Refining a minibinder against a HicB-like antitoxin

The surface covered by the binder was made up of a beta sheet, the loops around it and a helical stretch alongside, rich in acidic side chains. It belonged to a HicB-like antitoxin domain-containing protein from Eubacteriales, of which the sequence used may be a single domain.

The target sequence was: MKYEFEVYQMQVEDHLFWVARSKILKGCLGQGDTAEDAIKELEINEEEWIDTATVCGIPVPAPTVHSQYAYSGKVSLRFSPFTHEEASNNAKALNISLNQYINDAIVYYNALNKNKSQLQRELFESEGSLHLPGK

The 92-residue minibinder started as: DYIEEFILAEFLRLRGEGFSDNELIIFGRDKDLGPSIIARYRKDTDDLEIVHGASFSSEDREVIYRGKGDSEEELEKAREALRAFLEEVRRR

A model of the two together, with the target as the first chain:
Amino acid sequence: MKYEFEVYQMQVEDHLFWVARSKILKGCLGQGDTAEDAIKELEINEEEWIDTATVCGIPVPAPTVHSQYAYSGKVSLRFSPFTHEEASNNAKALNISLNQYINDAIVYYNALNKNKSQLQRELFESEGSLHLPGK
Amino acid sequence: DYIEEFILAEFLRLRGEGFSDNELIIFGRDKDLGPSIIARYRKDTDDLEIVHGASFSSEDREVIYRGKGDSEEELEKAREALRAFLEEVRRR
Repeated sequence: MKYEFEVYQMQVEDHLFWVARSKILKGCLGQGDTAEDAIKELEINEEEWIDTATVCGIPVPAPTVHSQYAYSGKVSLRFSPFTHEEASNNAKALNISLNQYINDAIVYYNALNKNKSQLQRELFESEGSLHLPGK
Repeated sequence: DYIEEFILAEFLRLRGEGFSDNELIIFGRDKDLGPSIIARYRKDTDDLEIVHGASFSSEDREVIYRGKGDSEEELEKAREALRAFLEEVRRR
């Protein structure tokens, strides 16, 4: 199932049955004697909804089950002329583009911050044992 | 009975919320019918068509209802057409 949905019981006259409704694909529903059956029918109808919407020219919404990436990776940067010159020269020395150099620098800095945070947690746990010669 | 209840209830709910596209497509499935029940509504013409088939344009589709969608009288006709179709299928 690619899209968020809800499941509920519905009663008509003396009959109780289950409905699965897509919260994103408007009008996409499934029905069954059990919640599992309703969900299975909804899953089949989800694919058919997408196909029919495509043929009819109706926009298909992005899935609510998390997309792989929330950010485009495109951003405008403004930095000092000195920093720009250093980055450009270093990228040339490494035979890579300025964009690649900047990406590598961000990856490196992110890794540095992750390790710093991990070390702080480990030191906190070790201090619970309290063995300190150098306070 | 049951499929016409949630197909038409969903249509009324979405119409009440409002929608920006010219078309609204509603899918439901009943285990006894096999393929889906599909309702297509066009806002600019007020046309409502309800079919039974694997997709709205499949060659095995059966038209259940073709008419208007924006009055209680027309919706009652759609409901009765769905009931009649379901009763026919149960006799097969």

All structures were models, and computation, not experiment, decided whether a mutation helped, hurt or preserved binding. Each design was made from, and compared with, the best one so far, called the template. Mutations always refer to the binder.

The first design carried Y2->L, in the loop at the binder's N terminus. The starting binder could not be placed reliably on the target, so Y2 had no assignable contacts. Predicted binding was essentially unchanged. The placement remained uncertain with leucine, and the starting sequence stayed the template.

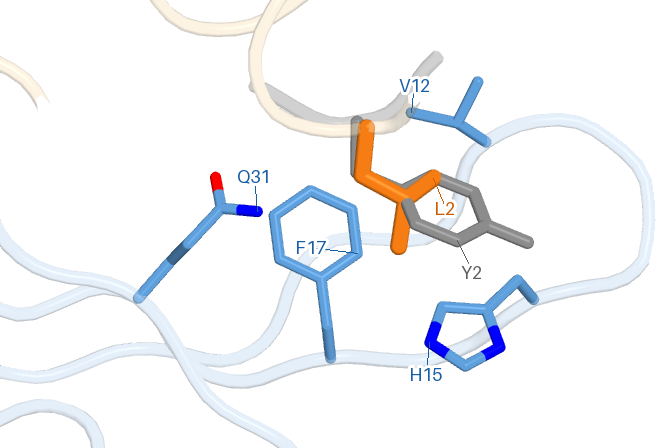
Y2->L near target V12, H15, F17 and Q31, with the old side chain gray, the new one orange and target residues blue. Throughout, dashed lines are the polar contacts of just the one model drawn; the text counts only contacts that most of the models share.

E5->A trimmed a glutamate in the first helix, also without known partners. This design was predicted to bind worse. With no trustworthy arrangement for either version, contacts could not explain why.

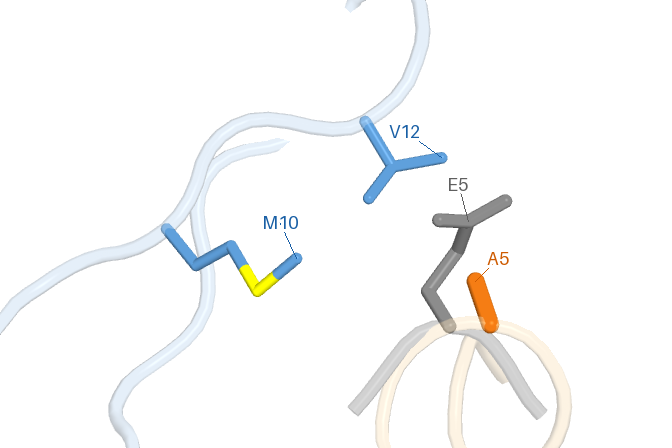
E5->A beside target M10 and V12.

Y2->F, F6->W and E10->Y together placed new aromatic side chains in the N-terminal loop and first helix, where the old contacts were undefined. The combination was predicted to destabilize the complex. Docking was still ambiguous, and no single mutation could be blamed.

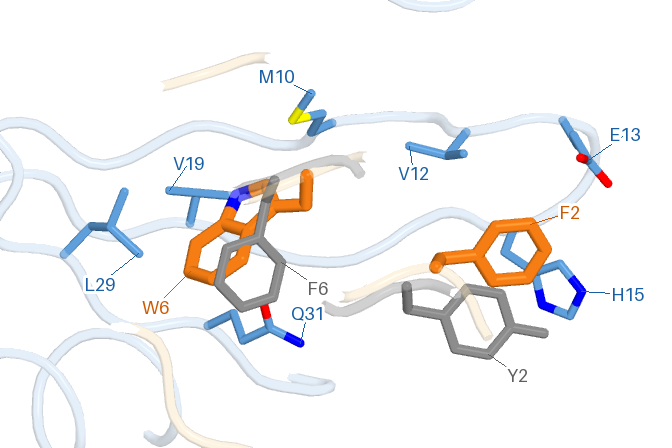
F6->W and Y2->F with target M10, V12, E13, H15, V19, L29 and Q31, the old binder superimposed on the new pose.

Another design combined R13->D in the first helix with F27->I and R29->Q in the first strand, none of which had established partners. Predicted binding was worse. These mutations removed positive charge, perhaps unhelpful against an acidic surface, but there was no dependable model in which to check that.

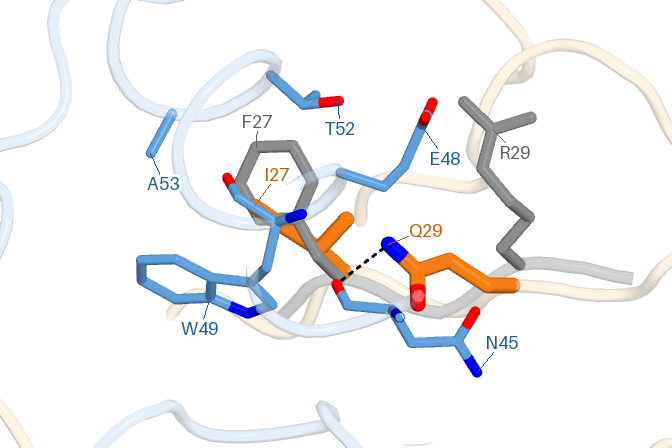
F27->I and R29->Q with target N45, E48, W49, T52 and A53, the old binder superimposed on the new pose.

F27->Q exchanged the same strand phenylalanine, its contacts still unknown, for a polar amide. The design was predicted to bind far better and became the template. The binder now adopted a well-defined position. The backbone of Q27 hydrogen-bonded to the backbones of target G27 and L29, pairing the binder's strand with the target's sheet, and also to target N45. Its side chain hydrogen-bonded to target N45 and T52 and lay against W49. Glutamine probably suited this spot because it could both cover the tryptophan and satisfy polar neighbors, whereas a purely hydrophobic side chain could make no such bonds.

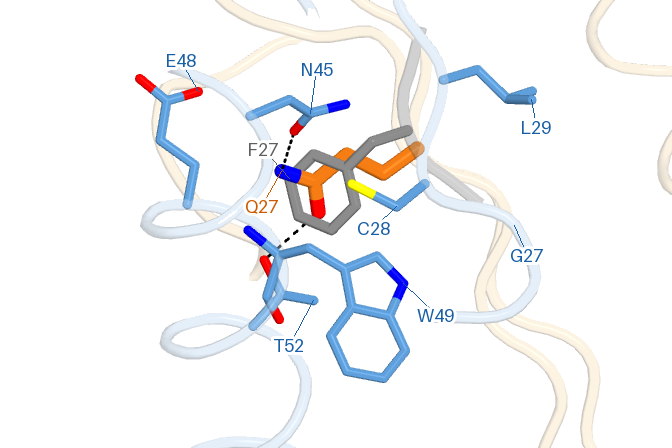
F27->Q among target G27, C28, L29, N45, E48, W49 and T52.

R29->Q was then made alone. In the template, R29 continued the backbone pairing with target L29 and Q31, rested on E41, I44 and N45, and formed salt bridges with E41 and E48. The mutation was predicted to destabilize the complex. The binder's placement became uncertain again, probably because a shorter, neutral side chain could not replace those salt bridges.

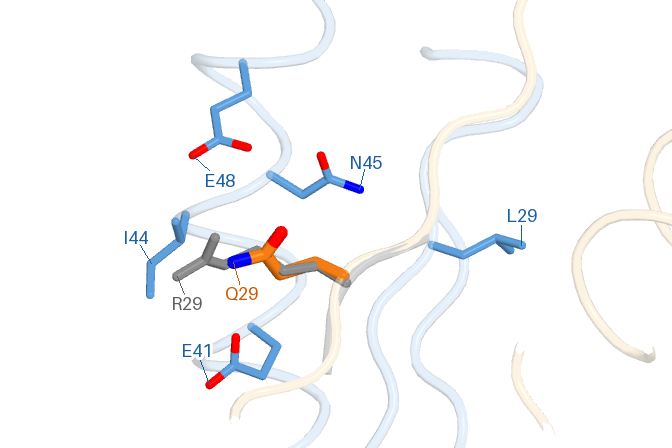
R29->Q with target L29, E41, I44, N45 and E48.

R29->M put a long, uncharged side chain in place of that arginine between the target's glutamates. Predicted binding was far worse, again with no reliable pose. Since neither a polar nor a hydrophobic substitute served, the positive charge was likely what mattered, and R29 was kept.

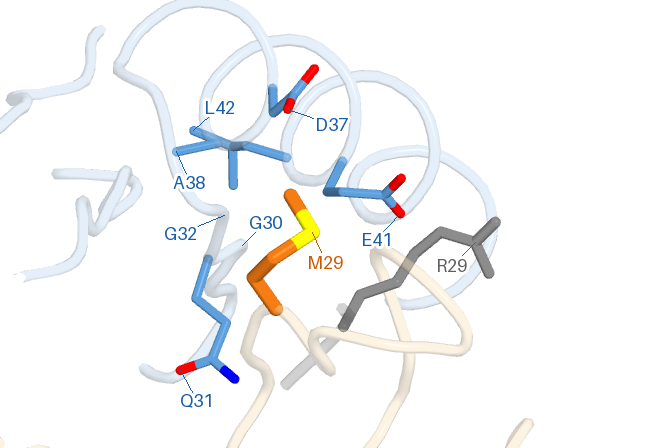
R29->M, with the variant laid onto the earlier design's pose, near target G30, Q31, G32, D37, A38, E41 and L42.

K31->H altered the loop after the strand, where the lysine lay against target D37 and E41 and formed a salt bridge with D37. The predicted stability of the complex hardly moved. Histidine only grazed target E41, suggesting that this salt bridge was dispensable. The template was retained.

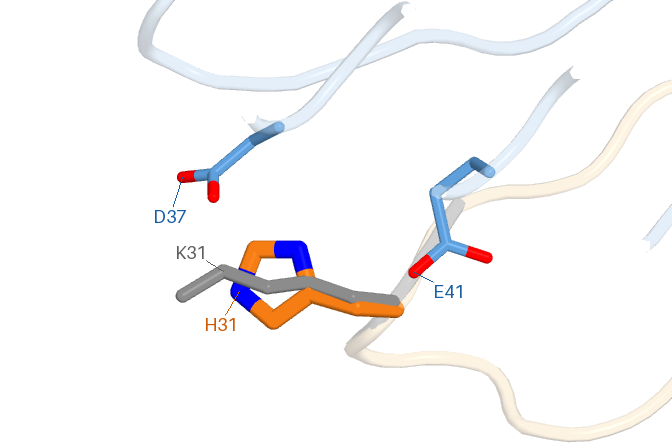
K31->H beside target D37 and E41.

D21->N neutralized a loop aspartate that only brushed target I58 and P59. The design was predicted to bind about as well as the template and was not adopted. Asparagine made the same glancing contact, so the charge here probably mattered little.

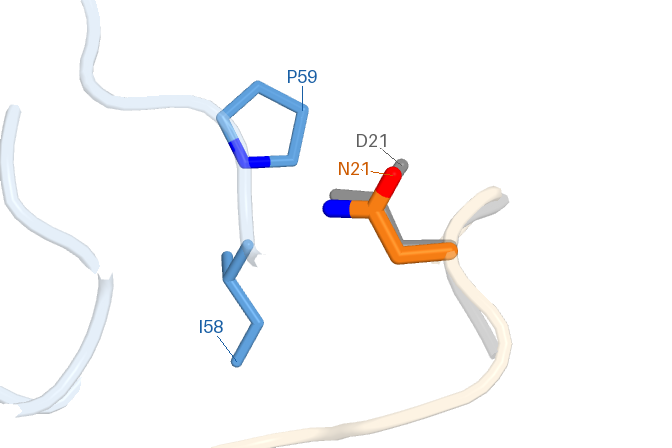
D21->N near target I58 and P59.

E23->Q made a similar exchange in the first strand, where the glutamate rested on target I58. It was predicted to stabilize the complex and was carried forward. Q23 kept that contact and added a hydrogen bond to the backbone of target C56, although binder I25 lost its packing on target T52. The likely explanation was that an amide can donate a hydrogen bond to a backbone carbonyl, which a carboxylate cannot, and is easier to bury beside an isoleucine.

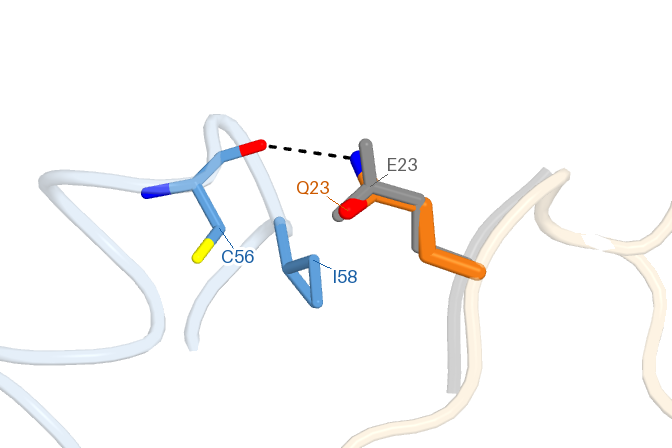
E23->Q with target C56 and I58.

E10->M replaced a first-helix glutamate that formed a salt bridge with target R21 and leaned on L29. Predicted binding stayed level, and the template stood. The methionine packed against target M10 and L29, while binder E17 took over the salt bridge with R21. Toward the N terminus, binder D1 and Y2 lost their contacts with target Q31 and V12. The gains and losses may simply have cancelled.

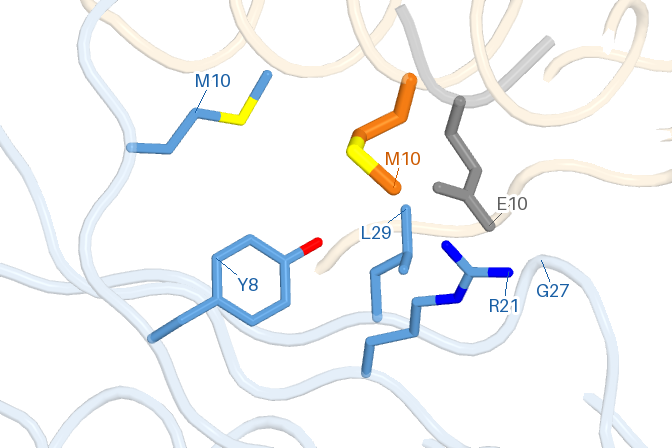
E10->M among target Y8, M10, R21, G27 and L29.

R13->S, I26->L and F56->R came together. Binder R13 had lain against target R21 despite their like charges, I26 had skimmed target G27 and L29, and F56, in a loop, had covered target C56. This design was predicted to bind far worse. L26 packed on target G27, but neither S13 nor R56 held a lasting contact, and binder D1 and F6 lost their contacts with target Q31 and L29, respectively. Uncovering the cysteine was one plausible cause, though the mutations were never separated.

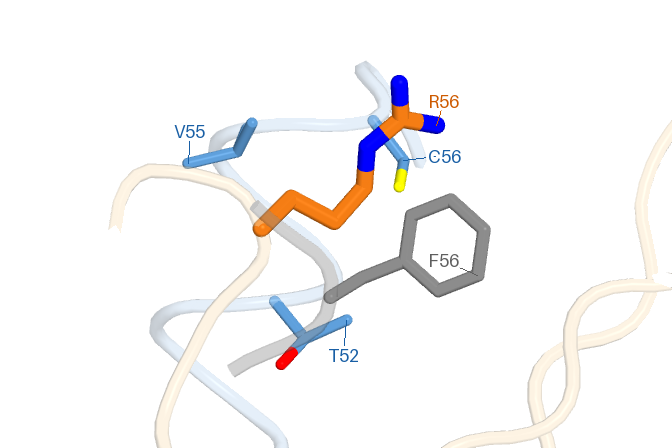
F56->R near target T52, V55 and C56.

D1->E lengthened the binder's first residue, which hydrogen-bonded to target Q31. No real change in binding was predicted. The glutamate found no stable partner, while binder I25 regained its packing on target T52. A bond at a mobile chain end was probably worth little.

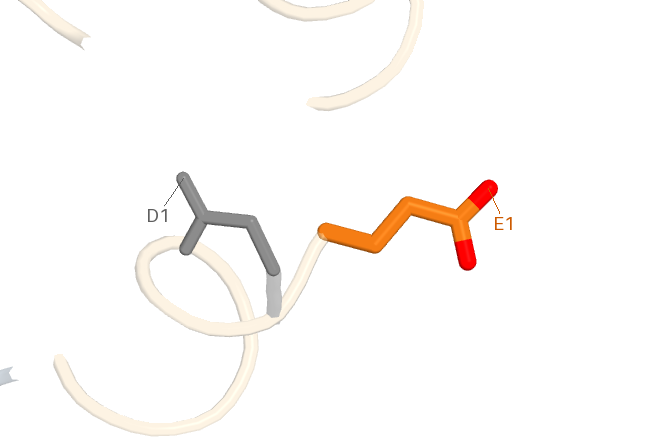
D1->E, with the old binder superimposed on the new pose and no target residue near enough to draw.

D1->N instead took the charge off that aspartate beside target Q31. Again the predicted binding matched the template's. Asparagine preserved the hydrogen bond, binder I25 again reached target T52, and binder E5 left target V12. The position appeared tolerant, and D1 stayed.

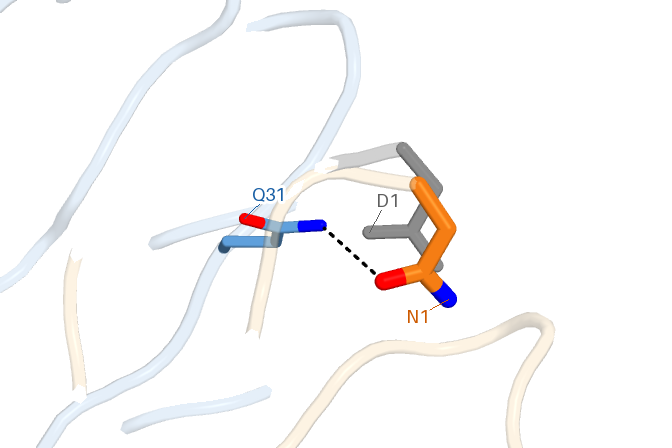
D1->N beside target Q31.

F6->V shrank a first-helix side chain that spread across target M10, V19, L29, G30 and Q31. The mutation was predicted to stabilize the complex, giving a new template. Valine packed on target F17 and V19. Binder I3 now reached target Q31, R13 formed a salt bridge with target E6, and I25 rested on target T52. Binder D1 lost its hydrogen bond, and D32 moved away from the like-charged target D33. The smaller side chain may have let the helix settle more comfortably onto the sheet.

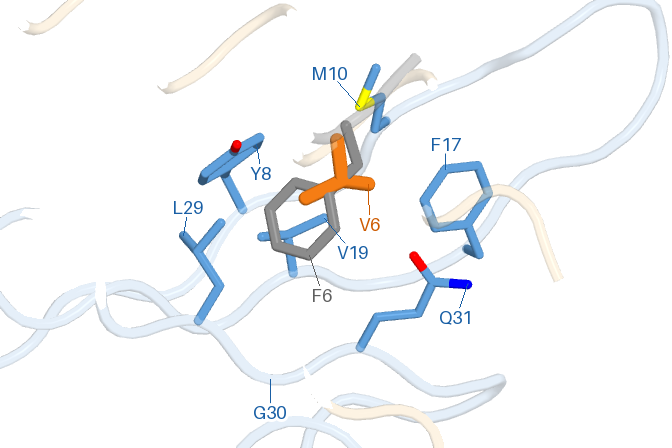
F6->V with target Y8, M10, F17, V19, L29, G30 and Q31.

I3->V shortened the helix residue now resting on target Q31. The complex was predicted to be about as stable as before. Valine kept the contact, so the extra methyl group seemed unnecessary, and binder K31 gained packing on target D37. The template did not change.

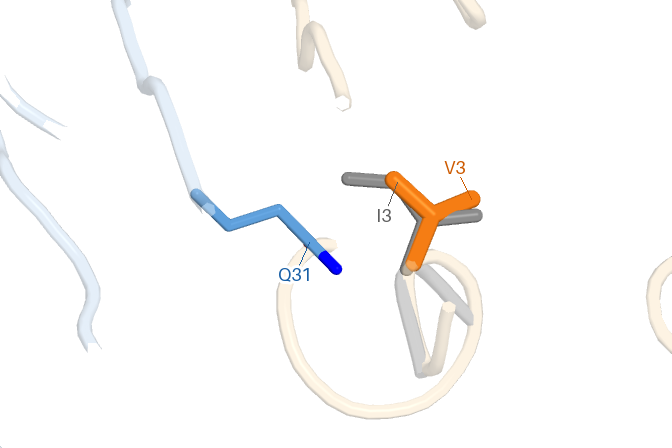
I3->V beside target Q31.

N22->D, G28->I and S55->T were made in one design. Loop residue N22 had no persistent partner, G28 in the paired strand barely reached target L29 and N45, and loop residue S55 just brushed target T52. The design was predicted to bind better and became the template. I28 packed on target L29 and Q31, T55 lightly touched target E48, D51 and T52, and D22 remained free. Binder V6 and E10 added packing on target M10 and R21, respectively, and the D1 backbone bonded to target Q31, while binder I3 and S36 lost their contacts. Isoleucine favors strands and could fill space that glycine left empty, but its share of the gain was not isolated.

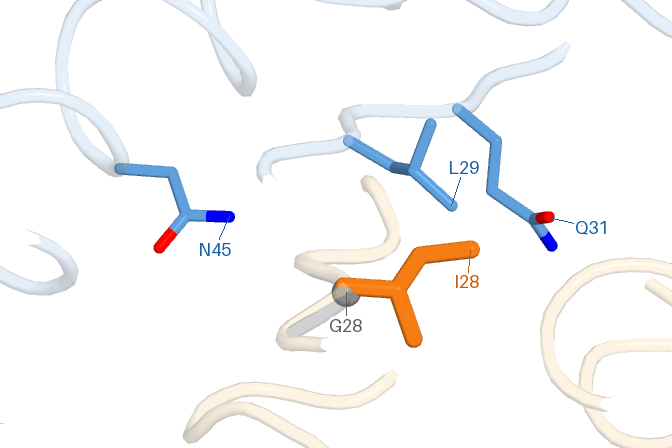
G28->I with target L29, Q31 and N45.

That design was the best overall, with a confidently modelled interface and predicted binding far better than the start's. It carried F6->V, N22->D, E23->Q, F27->Q, G28->I and S55->T.

Its sequence was: DYIEEVILAEFLRLRGEGFSDDQLIIQIRDKDLGPSIIARYRKDTDDLEIVHGATFSSEDREVIYRGKGDSEEELEKAREALRAFLEEVRRR

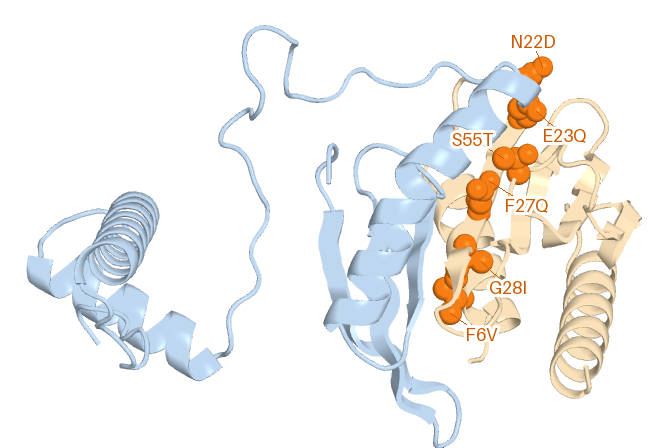
The whole final complex, with the target pale blue, the binder pale orange and side chains that differ from the start as orange spheres.

The predictions favored, above all, a binder strand paired with the target backbone at G27, L29 and Q31. On that strand they favored glutamine at 27, bonding to target N45 and T52 over W49, and arginine at 29, engaging target E41 and E48. A neutral amide at binder position 23 suited the backbone of target C56, and valine suited position 6 better than phenylalanine. On less direct evidence, hydrophobic side chains at binder positions 25, 28 and 56 helped cover target L29, C56 and I58. Binder positions 1, 3, 10, 21 and 31 tolerated the substitutions tried. The things to avoid, by these predictions, were phenylalanine at 27, an uncharged residue at 29, an acid at 23 and, more tentatively, excess bulk at 6 or loss of the aromatic ring at 56.